# Substitutions in a minibinder against a HIT domain-containing protein

The target was a HIT domain-containing protein from Gammaproteobacteria. Its site combined a largely hydrophobic helix with neighbouring loops and strands bearing both polar and nonpolar side chains.

Target sequence: MACIFCDIVAKTAPASIVYEDAQYLAFMDLFPMRPGHTLIIPKLHAGFVSELTPELRSGVFELGNRIVEAQYRAGLPVQGHNLMINDGPAANQHVPHVHLHVIPRSGGDLHKAAFSFAARFTNHFGQEARRRELDAMAKRISVAMG

Starting minibinder, 68 residues: MKLSREQFVKLYVLAHEYMKRNNWSDSEIEEVLAILGKEFADDGKPKVTEEEYRSVSDEDIEEFSEGY

Computed backbone of the complex, before any changes:
Amino acid sequence: MACIFCDIVAKTAPASIVYEDAQYLAFMDLFPMRPGHTLIIPKLHAGFVSELTPELRSGVFELGNRIVEAQYRAGLPVQGHNLMINDGPAANQHVPHVHLHVIPRSGGDLHKAAFSFAARFTNHFGQEARRRELDAMAKRISVAMG
Amino acid sequence: MKLSREQFVKLYVLAHEYMKRNNWSDSEIEEVLAILGKEFADDGKPKVTEEEYRSVSDEDIEEFSEGY
Repeated sequence: MACIFCDIVAKTAPASIVYEDAQYLAFMDLFPMRPGHTLIIPKLHAGFVSELTPELRSGVFELGNRIVEAQYRAGLPVQGHNLMINDGPAANQHVPHVHLHVIPRSGGDLHKAAFSFAARFTNHFGQEARRRELDAMAKRISVAMG
Repeated sequence: MKLSREQFVKLYVLAHEYMKRNNWSDSEIEEVLAILGKEFADDGKPKVTEEEYRSVSDEDIEEFSEGY
């Protein structure tokens, strides 16, 4: 069964990459409702967190924290984060490959989210403009990771 | 800016489905939808009926919800 995250790991599907090593890949969420929304995956395909070794699943969270720190250093307008894994279909896991969401949060962000939905709906962003924006954000975070 | 009723219904449903699929809390969803209604509903009807909700196609919902 094809998996879009495995395709991203194999470089056969596009992604705005923030960080990569032998075990992990971090890249921008394709339609972030909040600037900086980042996904972290183990390169190993596993559908559930429990299928990873303790070391591999712990490393997902550790990389998540590194990205949190990088987002603060990069000067993103953030005051906190959600770190969240949807583990299993009943929890709305839409891609069957373990992924940690790192979602920046700020005061007033729900009002901004509402206007972001409206902007997407009215097609203020084309696909090329969205990709450019995601690439720029990915580079900004990546540089701040050191 | 105000949207036609049809446009507003579509915006409301697409945003609602996106937020549900990405596990936003009920309170966050309610707040965002209320803001959309206040800012974009031209008829003073900030909520969408069940029939109106169902009028938005699954294809449009999937396309709008490209995020992970």

All structures here were computed, and every gain, loss or lack of effect was likewise an estimate rather than a measurement. Each candidate was made by substituting binder residues in the best design so far, then compared with that design.

## Candidate 1: A15->N

Binder A15, in helix 1, lay against target F117. The A15->N variant showed poorer predicted binding. It could not be placed reliably on the target, but a larger, polar amide probably fitted badly beside that ring.

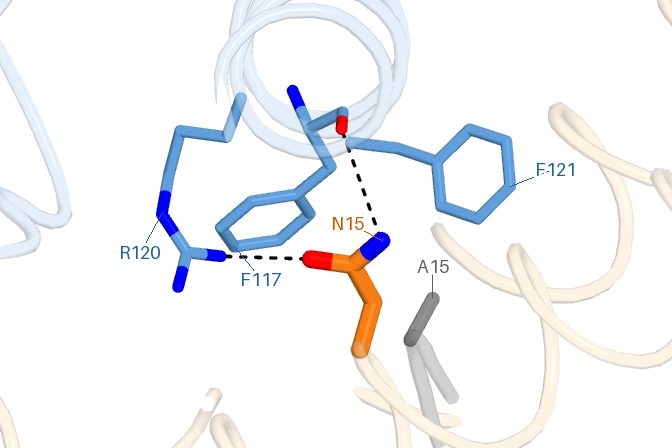
A15->N near target F117, R120 and F121, with the old side chain gray, the new one orange and target residues blue. Here and below, any dashes link polar atoms that lie close in one sampled model; the description keeps to bonds found in a majority of the models.

## Candidate 2: E66->Q

Binder loop residue E66 only grazed target R120. With E66->Q in place, predicted binding rose, and the substitution was kept. Q66 brushed target L30 and R120, contacts too faint to explain why removing the charge helped.

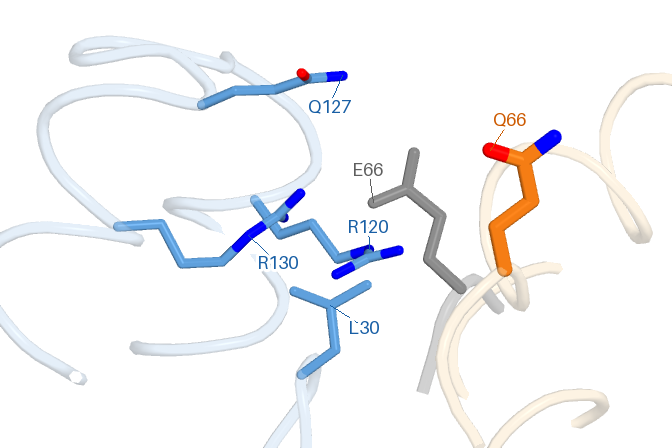
E66->Q with target L30, R120, Q127 and R130.

## Candidate 3: E28->V

Binder E28, in helix 2, formed salt bridges with target R34 and R105 and touched L110. If E28->V were made, binding would probably be severely compromised. No dependable model of the complex emerged; a branched, nonpolar side chain may have been unsuitable beside the arginines.

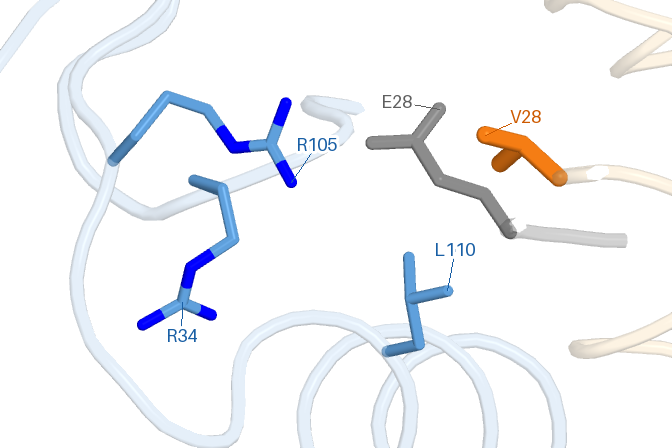
E28->V with target R34, R105 and L110.

## Candidate 4: L11->V/K20->L

In binder helix 1, L11 contacted target F117, A118 and F121, while the K20 backbone hydrogen-bonded to target N92. Were the binder to take on L11->V/K20->L, the expected result would be improved binding. Both were carried forward.

V11 retained target A118 and F121, L20 only skimmed target N92, and binder L3 and W24 gained target T122 and L110, respectively. The smaller valine may have let the helices settle better, although this candidate did not separate the substitutions.

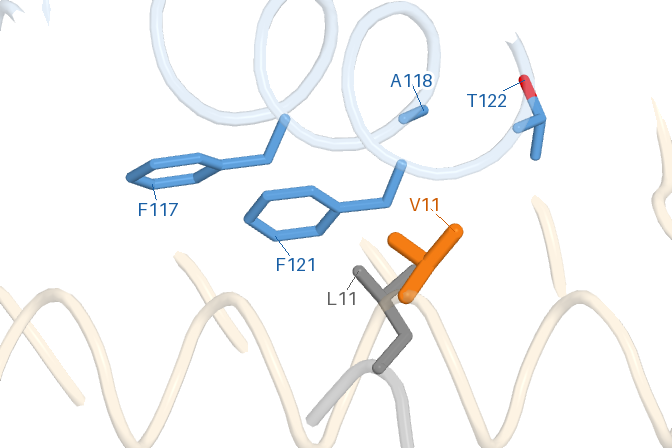
L11->V with target F117, A118, F121 and T122.

## Candidate 5: T49->D

Binder T49 sat in a loop without lasting target contact. The T49->D variant showed better predicted binding and became the best design so far. D49 also stayed clear of the target. Binder Y68 exchanged target D29 for F31, but the contacts offered no direct explanation.

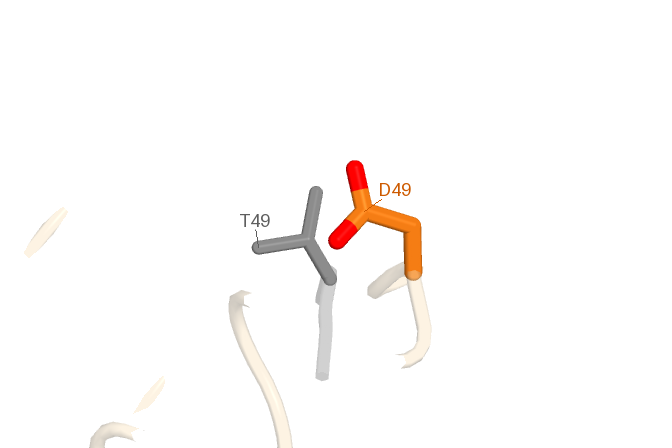
T49->D, with no target residue near enough to draw.

## Candidate 6: L14->D

Binder L14, in helix 1, rested on target F121. With L14->D in place, predicted binding fell sharply. D14 made no persistent contact, and binder A15 also lost target F121. A short, charged side chain was probably unable to cover the aromatic ring.

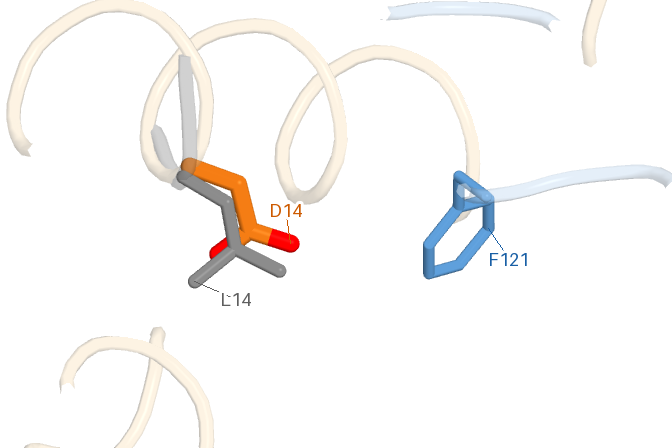
L14->D with target F121.

## Candidate 7: L14->K

The same binder leucine, against target F121, became lysine. If L14->K were made, binding would probably be compromised, though less than with aspartate. K14 still reached target F121, but binder A15 did not. Lysine's long hydrocarbon stem likely replaced part of leucine's nonpolar surface.

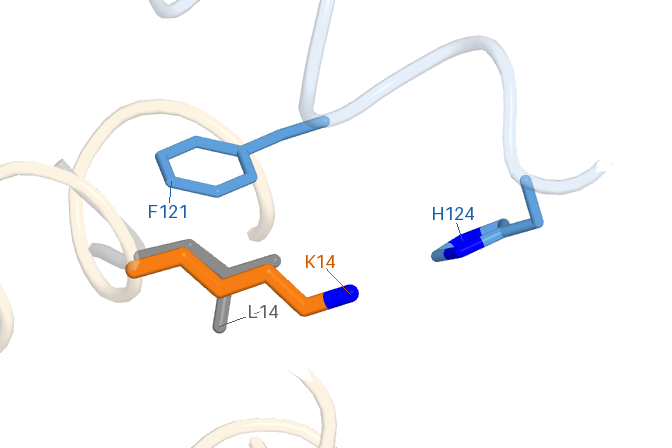
L14->K with target F121 and H124.

## Candidate 8: F40->A

Binder F40, in helix 2, leaned on target F115 and A118. Were the binder to take on F40->A, the predicted result would be weaker binding. A40 held neither contact, suggesting that a methyl group was too small to cover this hydrophobic patch.

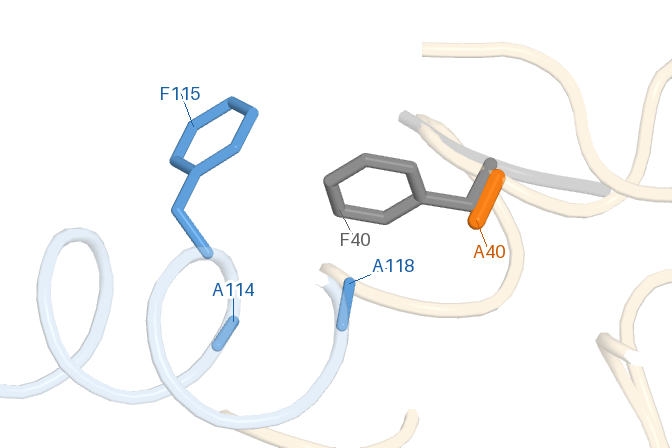
F40->A with target A114, F115 and A118.

## Candidate 9: R21->Y

Binder R21, in helix 1, hydrogen-bonded through its backbone to target H94. The R21->Y variant showed much poorer predicted binding. Y21 kept that bond, lay against H94 and added a backbone bond to target N92, so its own contacts did not explain the drop. Binder Y18, however, lost hydrogen bonds to the target backbone at P32 and M33, perhaps because the ring displaced the helix.

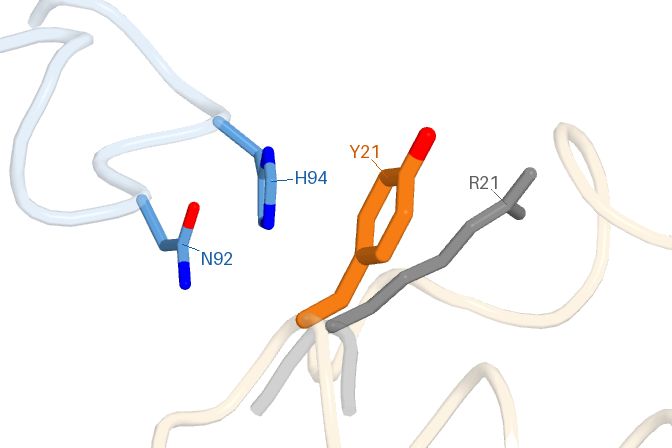
R21->Y with target N92 and H94.

## Candidate 10: E39->V/F40->L

In binder helix 2, E39 and F40 both touched target F115, and F40 also met target A118. With E39->V/F40->L in place, predicted binding fell. V39 retained F115, whereas L40 merely brushed A118. Losing the aromatic ring was a plausible cause, as with F40->A, but valine's share remained unknown.

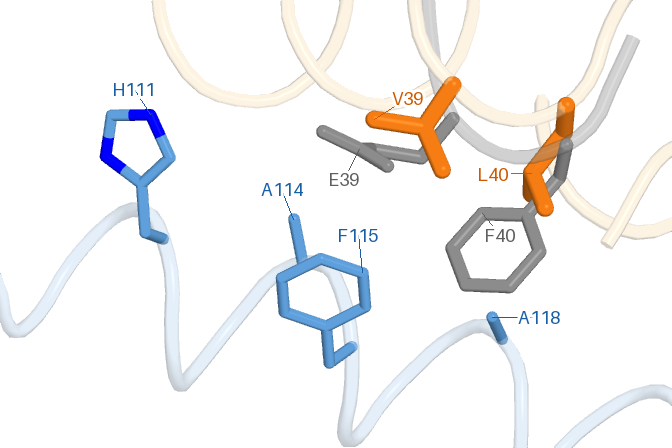
E39->V/F40->L with target H111, A114, F115 and A118.

## Candidate 11: R21->E/Y68->I

Binder R21 made its backbone bond to target H94. The binder's terminal Y68 nestled among target F5, L30, F31, L39 and V95, its backbone hydrogen-bonding to H94 and H99. If R21->E/Y68->I were made, binding would probably be greatly weakened.

The E21 backbone bonded to target N92 instead, and I68 had no stable contact. Vacating the tyrosine's pocket was likely costly, though the charge reversal could also have contributed.

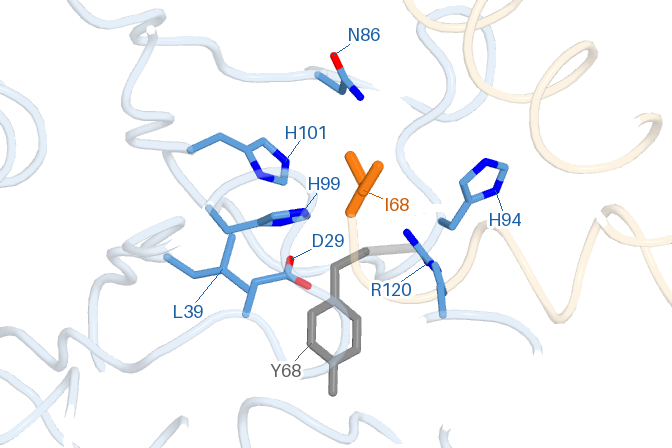
Y68->I with target D29, L39, N86, H94, H99, H101 and R120.

## Candidate 12: N23->L/Q66->I

In the binder's loops, N23 hydrogen-bonded to target N86, N92 and the A91 backbone, while Q66 by now touched target F31. Were the binder to take on N23->L/Q66->I, the expected result would be a large loss of binding.

L23 only grazed target N92, and I66 moved to target H94. Leucine's side chain cannot form hydrogen bonds, which probably mattered, although neither substitution was tried alone.

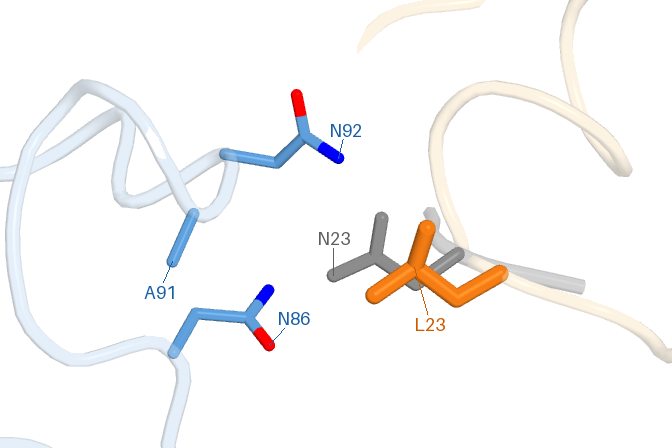
N23->L with target N86, A91 and N92.

## Candidate 13: V11->L

Binder V11, touching target A118 and F121, reverted to leucine while binder L20 stayed. The V11->L variant showed far poorer predicted binding. L11 regained target F117, and binder Q7 and K10 regained F121, but binder L3 and A15 lost target T122 and F121, respectively. This isolated a benefit of valine, whose smaller size apparently seated helix 1 better even though it reached less of the target.

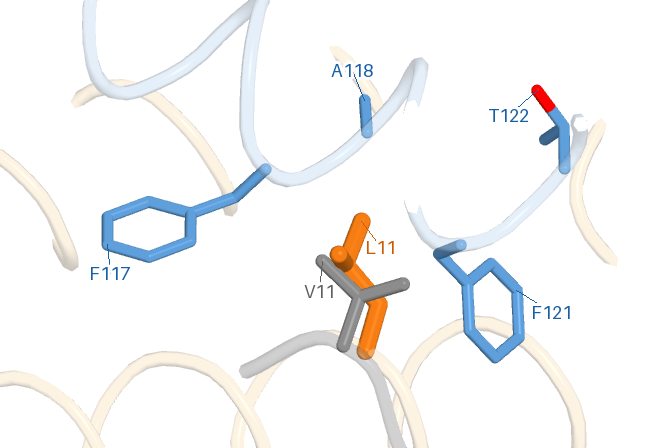
V11->L with target F117, A118, F121 and T122.

## Candidate 14: M19->Y

Binder M19, in helix 1, pressed against target F117. With M19->Y in place, predicted binding fell steeply. The binder's position became uncertain, leaving no contacts to interpret. A rigid ring may not have fitted where flexible methionine did.

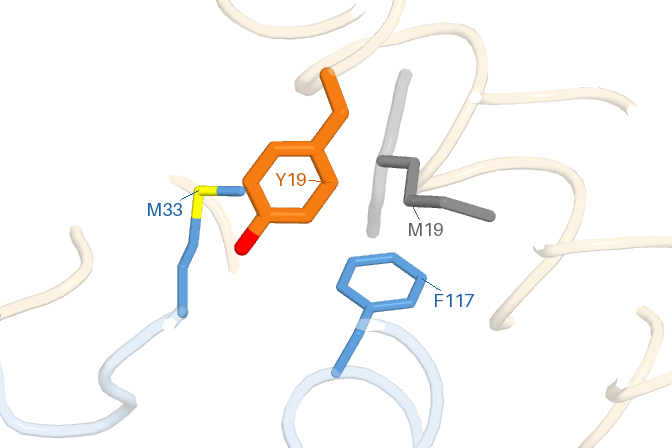
M19->Y with target M33 and F117.

## Candidate 15: E28->D

At this stage binder E28 formed a salt bridge with target R105 and touched L110. If E28->D were made, binding would probably be about the same. The shorter D28 retained L110 without the salt bridge, suggesting that the bridge added little. Glutamate stayed in the design.

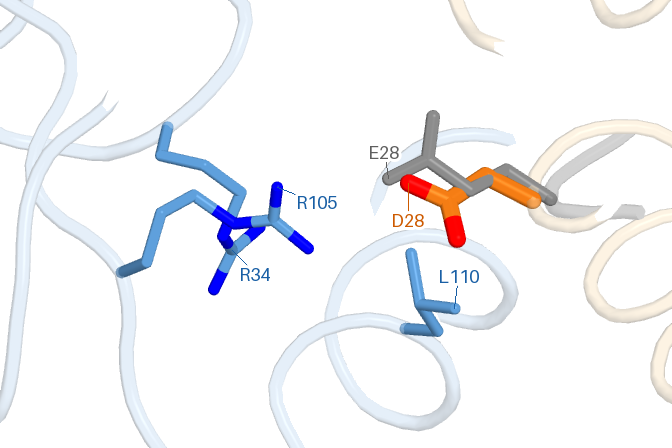
E28->D with target R34, R105 and L110.

## Candidate 16: Y18->K/E39->D

Binder Y18, in helix 1, hydrogen-bonded to the target backbone at F31, P32 and M33 and lay against M33 and F117; binder E39 touched target F115. Were the binder to take on Y18->K/E39->D, the predicted result would be much weaker binding.

K18 gained a salt bridge to target D29 but lost the P32 and M33 bonds, and binder N23 lost its bond to target A91. D39 retained F115. Lysine probably matched the target loop less well than tyrosine, though the pair left this unresolved.

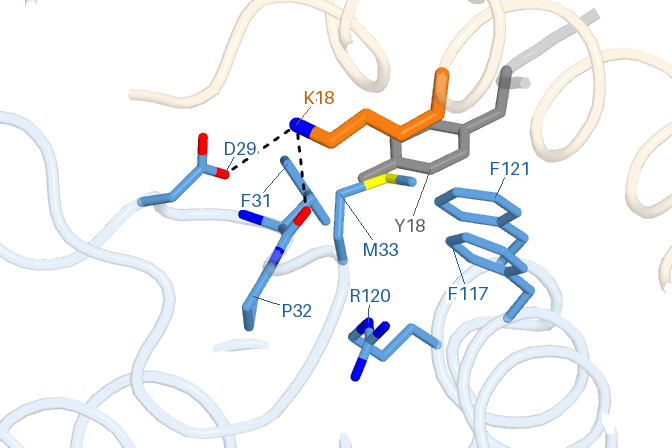
Y18->K with target D29, F31, P32, M33, F117, R120 and F121.

## Candidate 17: E28->Q

Binder E28, paired with target R105 and touching L110, became its neutral amide. The E28->Q variant showed essentially unchanged predicted binding and was not adopted. Q28 kept L110 without the salt bridge. Beside the aspartate and valine results, this suggested that polarity or shape mattered here more than charge.

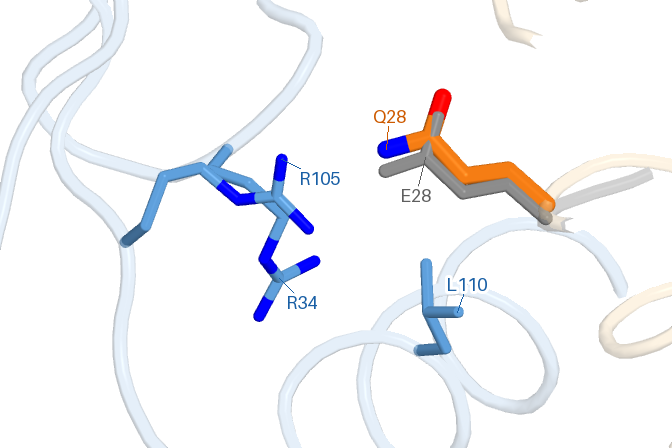
E28->Q with target R34, R105 and L110.

## The resulting design

Candidate 5, carrying L11->V/K20->L/T49->D/E66->Q, was the best overall. It was predicted to bind far better than the starting design, with a confidently modelled interface.

Final sequence: MKLSREQFVKVYVLAHEYMLRNNWSDSEIEEVLAILGKEFADDGKPKVDEEEYRSVSDEDIEEFSQGY

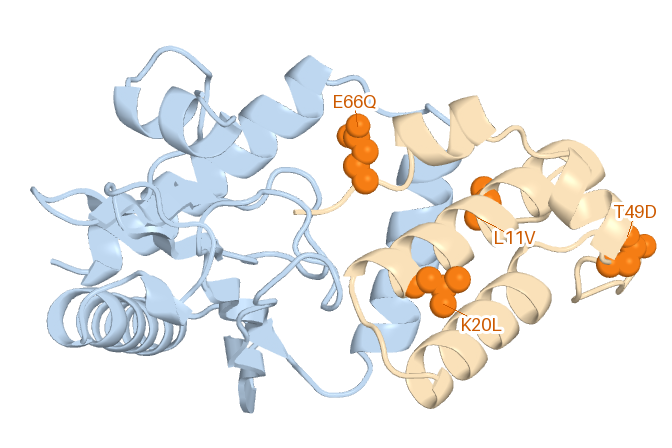
The whole final complex, with the target pale blue, the binder pale orange and side chains that differ from the start as orange spheres.

## What this target wants from a binder

The predictions favored closely sized nonpolar side chains against the target helix bearing F115, F117, A118 and F121. On the binder, that meant valine rather than leucine at 11, leucine at 14, small alanine at 15, flexible methionine at 19 and aromatic phenylalanine at 40. Binder W24, V32, I35 and L36 also lined this helix but were never varied.

Along the target's loops and strands, the favored design used binder Y18 to bond with the backbone, N23 to bond with target N86, A91 and N92, and Y68 to fill a hydrophobic pocket. Each was replaced only alongside another substitution, so their individual importance was inferred. Binder position 28 accepted acidic or neutral polar side chains, while D49 and Q66 were favored for unclear reasons.

The predictions argued against charge at binder position 14, extra bulk at 11, 15 or 19, tyrosine at 21, valine at 28 and a smaller side chain at 40. Overall, they favored preserving the hydrophobic fit and existing hydrogen bonds over simply adding contacts or salt bridges.